User: What surface does this 70-residue minibinder cover on its target, a clan AA aspartic protease from Planctomycetales?

Target: MNGIVDDSRRALVDLRVGRTESEQPSTITVWVDTAFDGFLVFPRTMIEDLGLDQEALAEAILADGRHVTLESYGCHVEWFGKTVAAQVIANEGQLPLLGTELLAEHRLVVDYAARTVALD

Starting binder: RRPEITDFRKDSPTVYSFLIDGIPTRVRHRWEGGKGVLFRVIEASEALSFNQIVEIIGFHLPRAIREAAQ

Computed backbone of the complex, before any changes:
Amino acid sequence: MNGIVDDSRRALVDLRVGRTESEQPSTITVWVDTAFDGFLVFPRTMIEDLGLDQEALAEAILADGRHVTLESYGCHVEWFGKTVAAQVIANEGQLPLLGTELLAEHRLVVDYAARTVALD
Amino acid sequence: RRPEITDFRKDSPTVYSFLIDGIPTRVRHRWEGGKGVLFRVIEASEALSFNQIVEIIGFHLPRAIREAAQ
Repeated sequence: MNGIVDDSRRALVDLRVGRTESEQPSTITVWVDTAFDGFLVFPRTMIEDLGLDQEALAEAILADGRHVTLESYGCHVEWFGKTVAAQVIANEGQLPLLGTELLAEHRLVVDYAARTVALD
Repeated sequence: RRPEITDFRKDSPTVYSFLIDGIPTRVRHRWEGGKGVLFRVIEASEALSFNQIVEIIGFHLPRAIREAAQ
């Protein structure tokens, strides 16, 4: 698959994402994040628009007493000729993120000078 | 690089303990809502990173809990 580097130097690719394996997927642009070890992070508005089902809610209480809340959702992604079940973490960000759980076993090339992204 | 869970044990029907990247961590899960959504309370002896929290609540840890309960 191919993507672009945008004016803000973000490596972007398009994913086809659906709620279930049988539903017609939607195309969404995601920001490749090699520092994120999961599947996907979507803004909550996108999760609502896609109609994704919540799978878990976790509350973590850190040693310093801070509370962190995470919501996870399920989806299906068209990925190199297969449909893959993927986890989506909700956040308040503007762009969806693509993590290393999907990038594993693939070669990522980001060419900032040519403004191209290749994933194979 | 991916967070590693070791020394996994079931402390009670709803509580599990383990090390995540060597950090002592305890999870209590409970039923919440009518749809069967599994909810977890994560308690850890040190600050956990975003990736560590995601690993705990992701596809892998819920499966590990079910397999350990069998």

Reply: It covers an exposed strand around the target's L57 to I61, a hydrophobic patch of F36, L70 and I89, and the acidic D37 and E101. The binder's fourth strand pairs with that strand, and its helix lies over the patch. All structures and binding effects here are computed, not measured.

User: Each round alters the template, the best design so far. How would R2Y, L38F, F50M and N51F change engagement with the target?

Reply: They are predicted to weaken it, leaving no reliable pose. Binder R2 gives up its salt bridge to target E101, and phenylalanine cannot make N51's side-chain hydrogen bonds, but the four changes can't be separated.

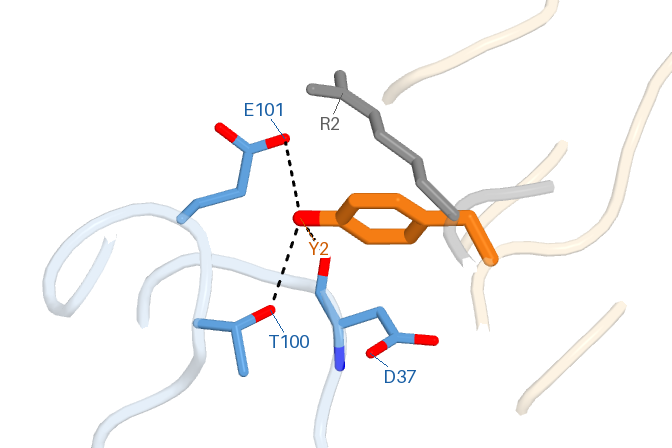
R2Y near target D37, T100 and E101, with the old side chain gray, the new one orange and target residues blue. The close-ups each come from a single predicted structure, whose polar contacts are dashed; a bond that most other predictions lack is treated as absent in the text.

User: Does the E32R, F50L variant retain less affinity than the template?

Reply: Yes, less is predicted, and its placement is uncertain. Binder E32 has no stable contact, while F50 sits against target F36, L70 and I89. Leucine may underfill that patch, though the charge reversal could also matter.

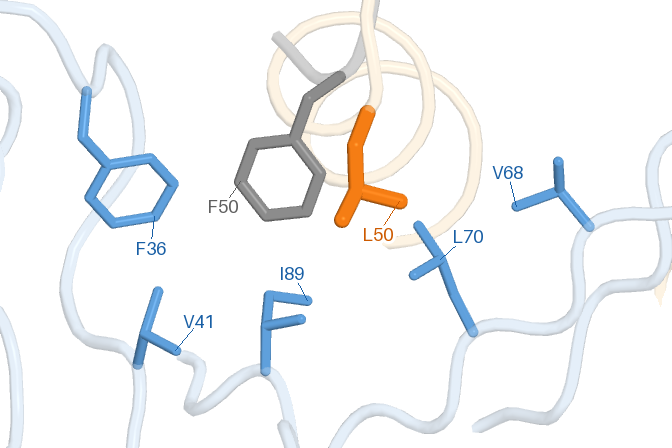
F50L, laid onto the earlier pose, with target F36, V41, V68, L70 and I89.

User: Would P3I, F39Y, V41R and N51S hurt how the binder sticks?

Reply: Yes, they're predicted to hurt, and no clear binding mode emerges. Binder P3 and V41 only graze the target, and F39 rests on target L57. Serine may be too short for N51's hydrogen bonds to target A35 and D37.

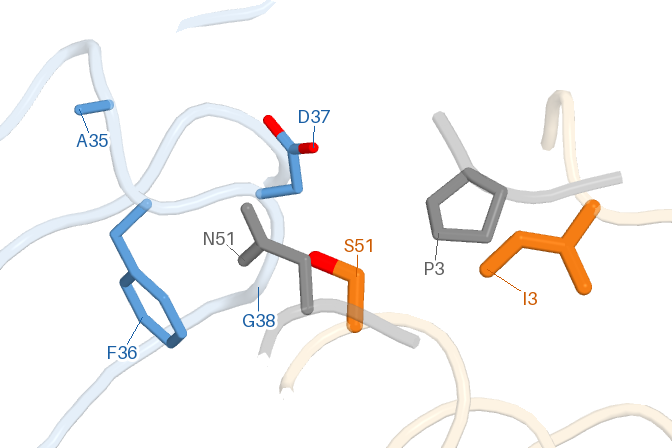
N51S and P3I beside target A35, F36, D37 and G38.

User: Do L48F and I57L do anything to binding at all?

Reply: Yes, they weaken it in the prediction, with no dependable pose. Binder L48 skims target L62, and I57 lies against target A58 and L70. Both stay hydrophobic, so shape may be the problem.

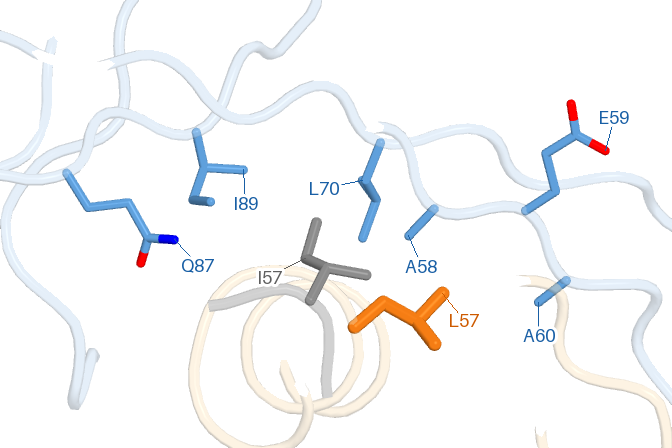
I57L among target A58, E59, A60, L70, Q87 and I89.

User: How would R40M and A47P change engagement?

Reply: They are predicted to strengthen it greatly, and this becomes the template. Binder M40 keeps the backbone hydrogen bonds to target L57 and E59 and adds packing on A58, which plausibly suits a nonpolar side chain. Binder P47 brushes target L62 instead of A63 and may stiffen its loop. Either change could be responsible.

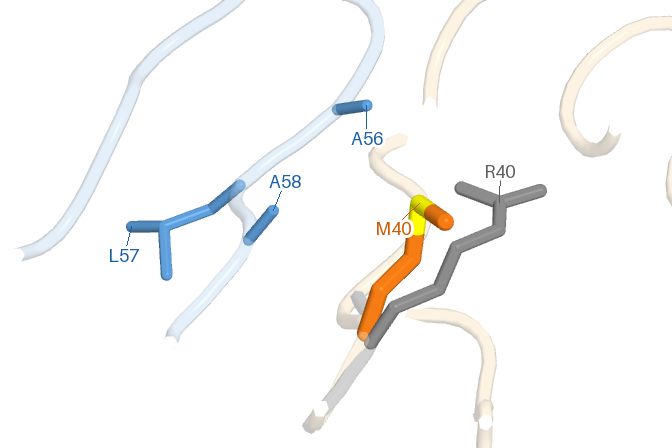
R40M beside target A56, L57 and A58.

User: Does the R2E, L38A, I42V, L61K variant retain less affinity?

Reply: Yes, far less is predicted. The binder's A38 and V42 preserve strand pairing, and K61 forms a salt bridge with target E55. However, binder E2 puts a negative charge beside target E101 in place of a salt bridge, and binder I53 leaves target A60. Repulsion is a likely contributor.

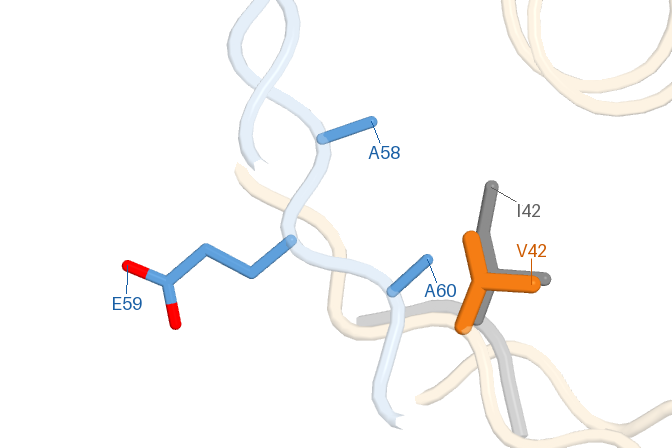
I42V beside target A58, E59 and A60.

User: Would M40Q and R63E hurt binding?

Reply: Yes, they're predicted to hurt badly, and the pose becomes uncertain. Polar glutamine may replace methionine poorly against target A58. Binder R63 has no lasting contact, but reversing its charge could be costly near an acidic surface.

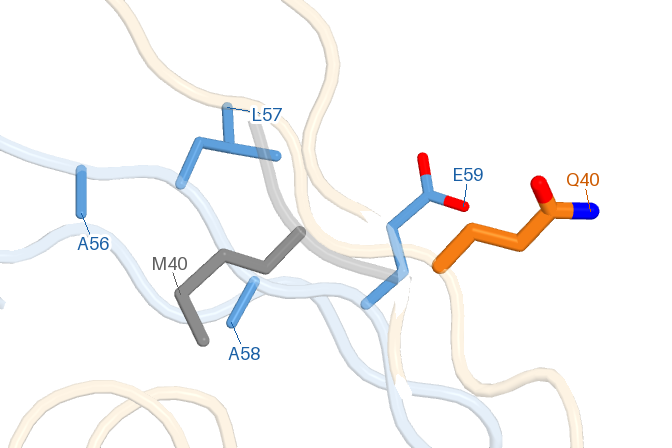
M40Q, laid onto the earlier pose, with target A56, L57, A58 and E59.

User: Does N51S alone do anything?

Reply: Yes, it weakens predicted binding. Asparagine hydrogen-bonds to target D37 and to the backbone of A35 and D37, whereas serine merely rests against D37. The amide's reach and bonding pattern appear to matter.

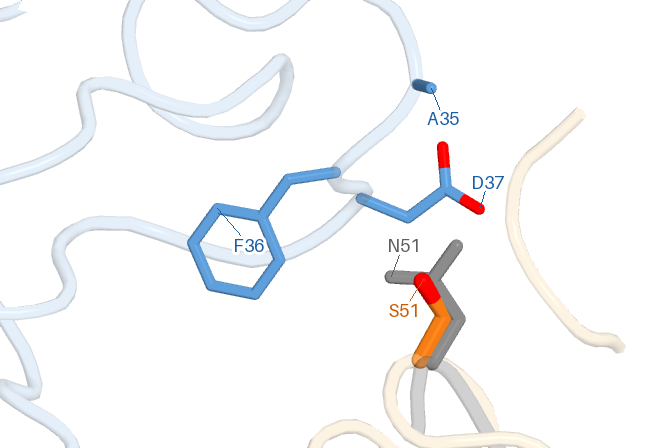
N51S beside target A35, F36 and D37.

User: How would V54T change engagement?

Reply: It leaves predicted engagement about the same, so valine stays. Threonine has a similar branched shape and touches the same target residues, F36 and I89, which may be why its hydroxyl is tolerated.

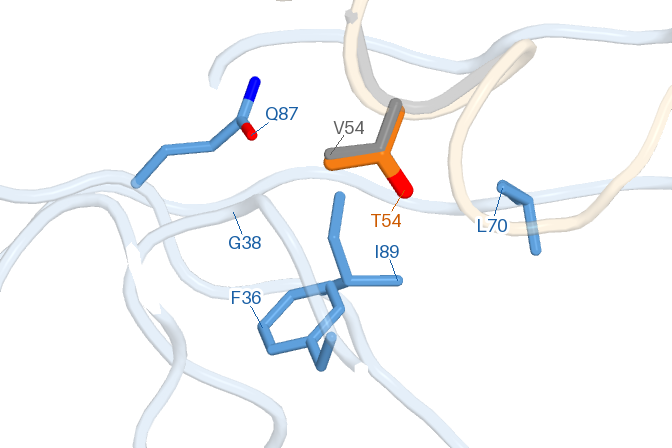
V54T among target F36, G38, L70, Q87 and I89.

User: Does the V41I, L48Y variant retain less affinity?

Reply: Yes, less is predicted. Both positions go from glancing contact to packing, binder I41 on target I61 and Y48 on target A60, while binder I53 loses A60. Tyrosine may displace it, but the contacts don't settle the cause.

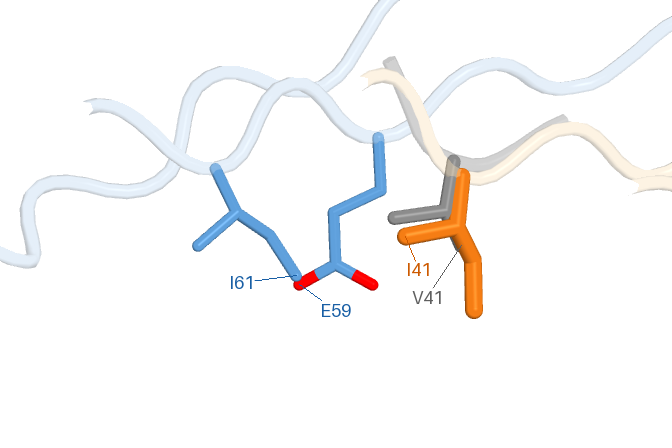
V41I beside target E59 and I61.

User: Would L38W and I42H hurt binding?

Reply: Yes, a large loss is predicted, with no trustworthy pose. Binder L38 and I42 both pair with the target strand and lie against small residues, A56 and A60. Bulky tryptophan or polar histidine could disturb that close fit.

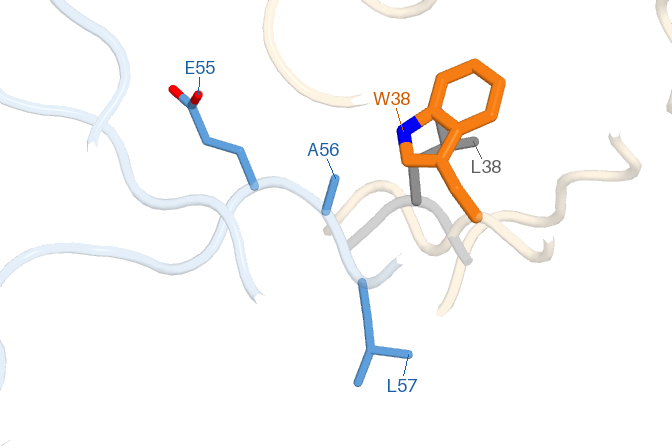
L38W, laid onto the earlier pose, with target E55, A56 and L57.

User: Does G58R do anything?

Reply: Yes, it strengthens predicted binding and joins the template. Glycine hardly reaches target Q87, whereas arginine lies against target F39 and forms a salt bridge with E101. Binder I53 also picks up target V68. The new contacts probably help, and replacing glycine may steady the helix.

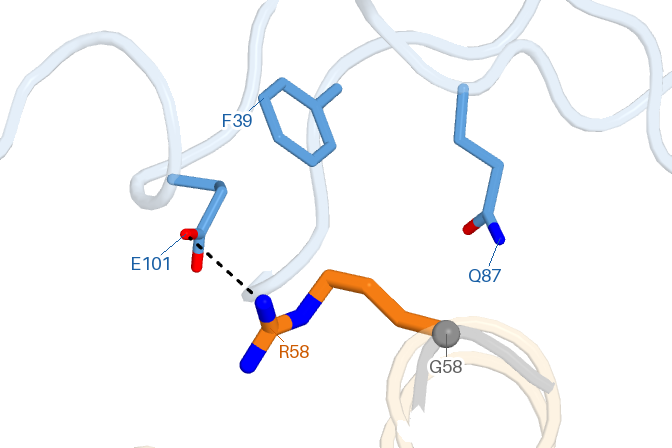
G58R with target F39, Q87 and E101.

User: How would F39Y, I57M, A64V and I65R change engagement?

Reply: They are predicted to strengthen it, and all four enter the template. Binder M57 extends isoleucine's contacts with target A58 and L70 to A56, L57, E71 and S72, and binder R65 gains a salt bridge to target E55. Binder Y39 still rests on target L57, and V64 makes no stable contact. Elsewhere, contact with target A63 is gained, while contacts with target I61 and V68 are lost. Methionine's reach and the charge pair are plausible causes, though neither is tested alone.

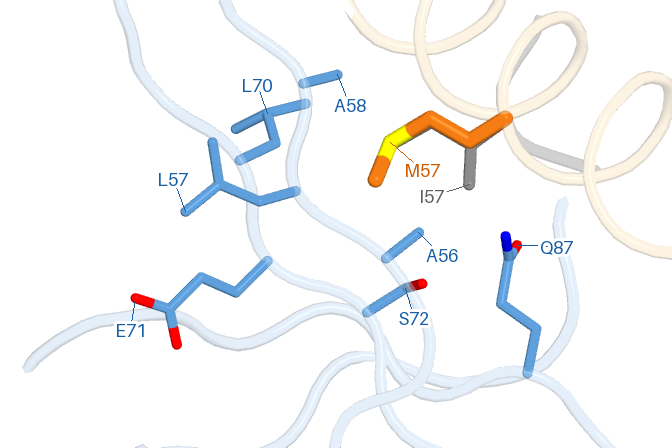
I57M among target A56, L57, A58, L70, E71, S72 and Q87.

User: Does the L48I, R58S variant retain less affinity?

Reply: No, about the same is predicted, and the template stands. Binder position 48 loses a backbone hydrogen bond to target A63, and M57 loses target L57. Binder S58 trades arginine's contacts with target F39 and E101 for a hydrogen bond to Q87. That salt bridge therefore seems replaceable by another polar contact.

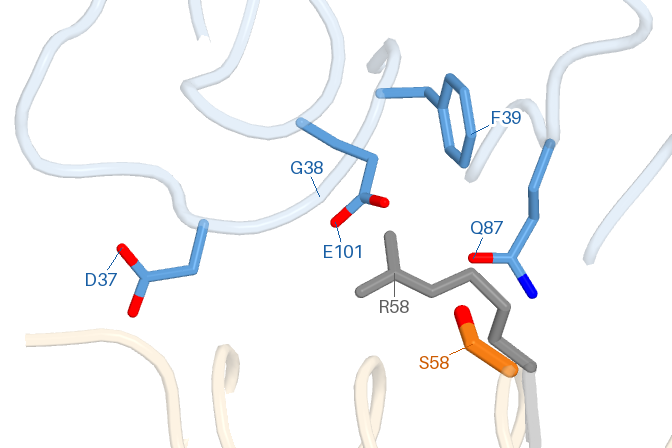
R58S with target D37, G38, F39, Q87 and E101.

User: Would R2L, M40A, L61F and R65Y hurt binding?

Reply: Yes, they're predicted to hurt greatly. The salt bridges from binder positions 2 and 65 to target E101 and E55 vanish, A40 no longer packs on target A58, and F61 loses target E55. New contacts with target D37 and I61 apparently don't compensate, but no single loss can be blamed.

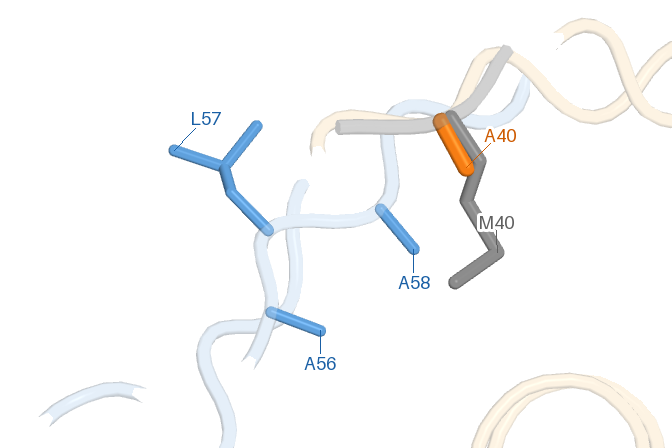
M40A beside target A56, L57 and A58.

User: Do L38K and L61F do anything?

Reply: Yes, they sharply weaken predicted binding. Binder K38 keeps its backbone pairing but loses packing on target A56. Binder F61 still touches target E55, yet R65's salt bridge to it disappears. Binder Y39 gains a hydrogen bond to target E59, while N51 and M57 each lose a packing contact. Either change may unsettle this end of the interface.

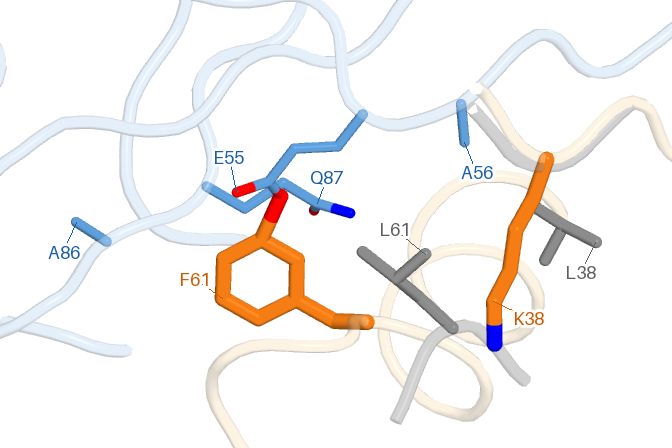
L38K and L61F with target E55, A56, A86 and Q87.

User: How would V37I change engagement?

Reply: Predicted engagement is essentially unchanged, so valine stays. Isoleucine keeps contact with target Q54 and A56 but not E55, and its extra carbon seems to add nothing.

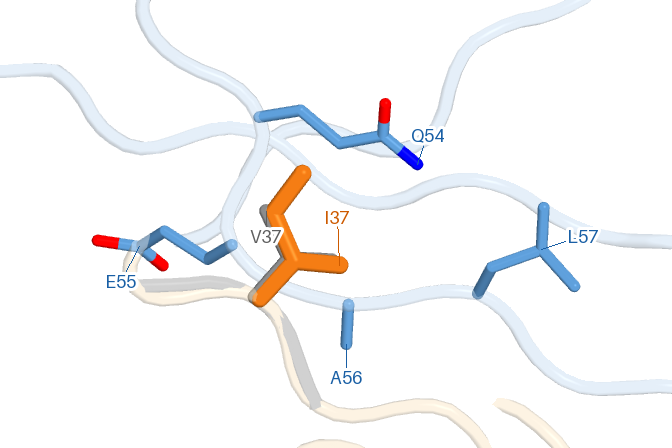
V37I beside target Q54, E55, A56 and L57.

User: Which design comes out best?

Reply: The template carrying F39Y, R40M, A47P, I57M, G58R, A64V and I65R. It has a confidently modelled interface and is predicted to bind far better than the start.

Final binder: RRPEITDFRKDSPTVYSFLIDGIPTRVRHRWEGGKGVLYMVIEASEPLSFNQIVEIMRFHLPRVRREAAQ

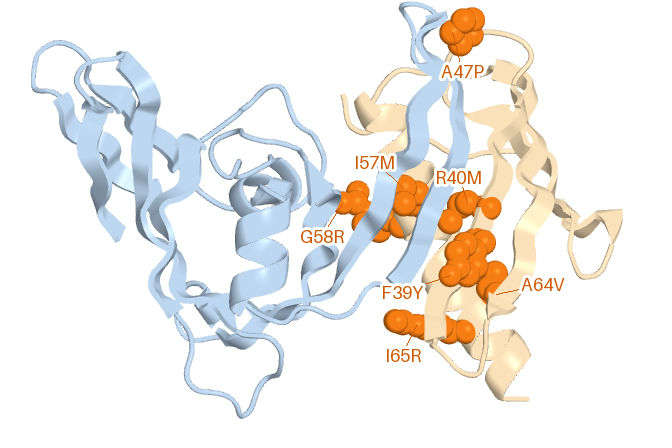
The final complex, with the target pale blue, the binder pale orange and side chains that differ from the start as orange spheres.

User: What does this target want from a binder?

Reply: The predictions favor a strand that pairs with target E55, L57 and E59, with nonpolar binder L38, M40 and I42 against the target's A56, A58 and A60. On the binder's helix, they favor F50 and a small branched residue at 54 over the hydrophobic patch, M57 reaching toward target L70 to S72, and N51 hydrogen-bonding to target A35 and D37. At the edges, they favor binder R2 and R65 facing target E101 and E55, and a side chain at 58 that makes a polar contact.

They disfavor shortening binder N51. Less certainly, because these changes come in groups, they disfavor negative charge near target E101, polar or oversized replacements at binder positions 38, 40 and 42, and aromatic rings at 48 or 61.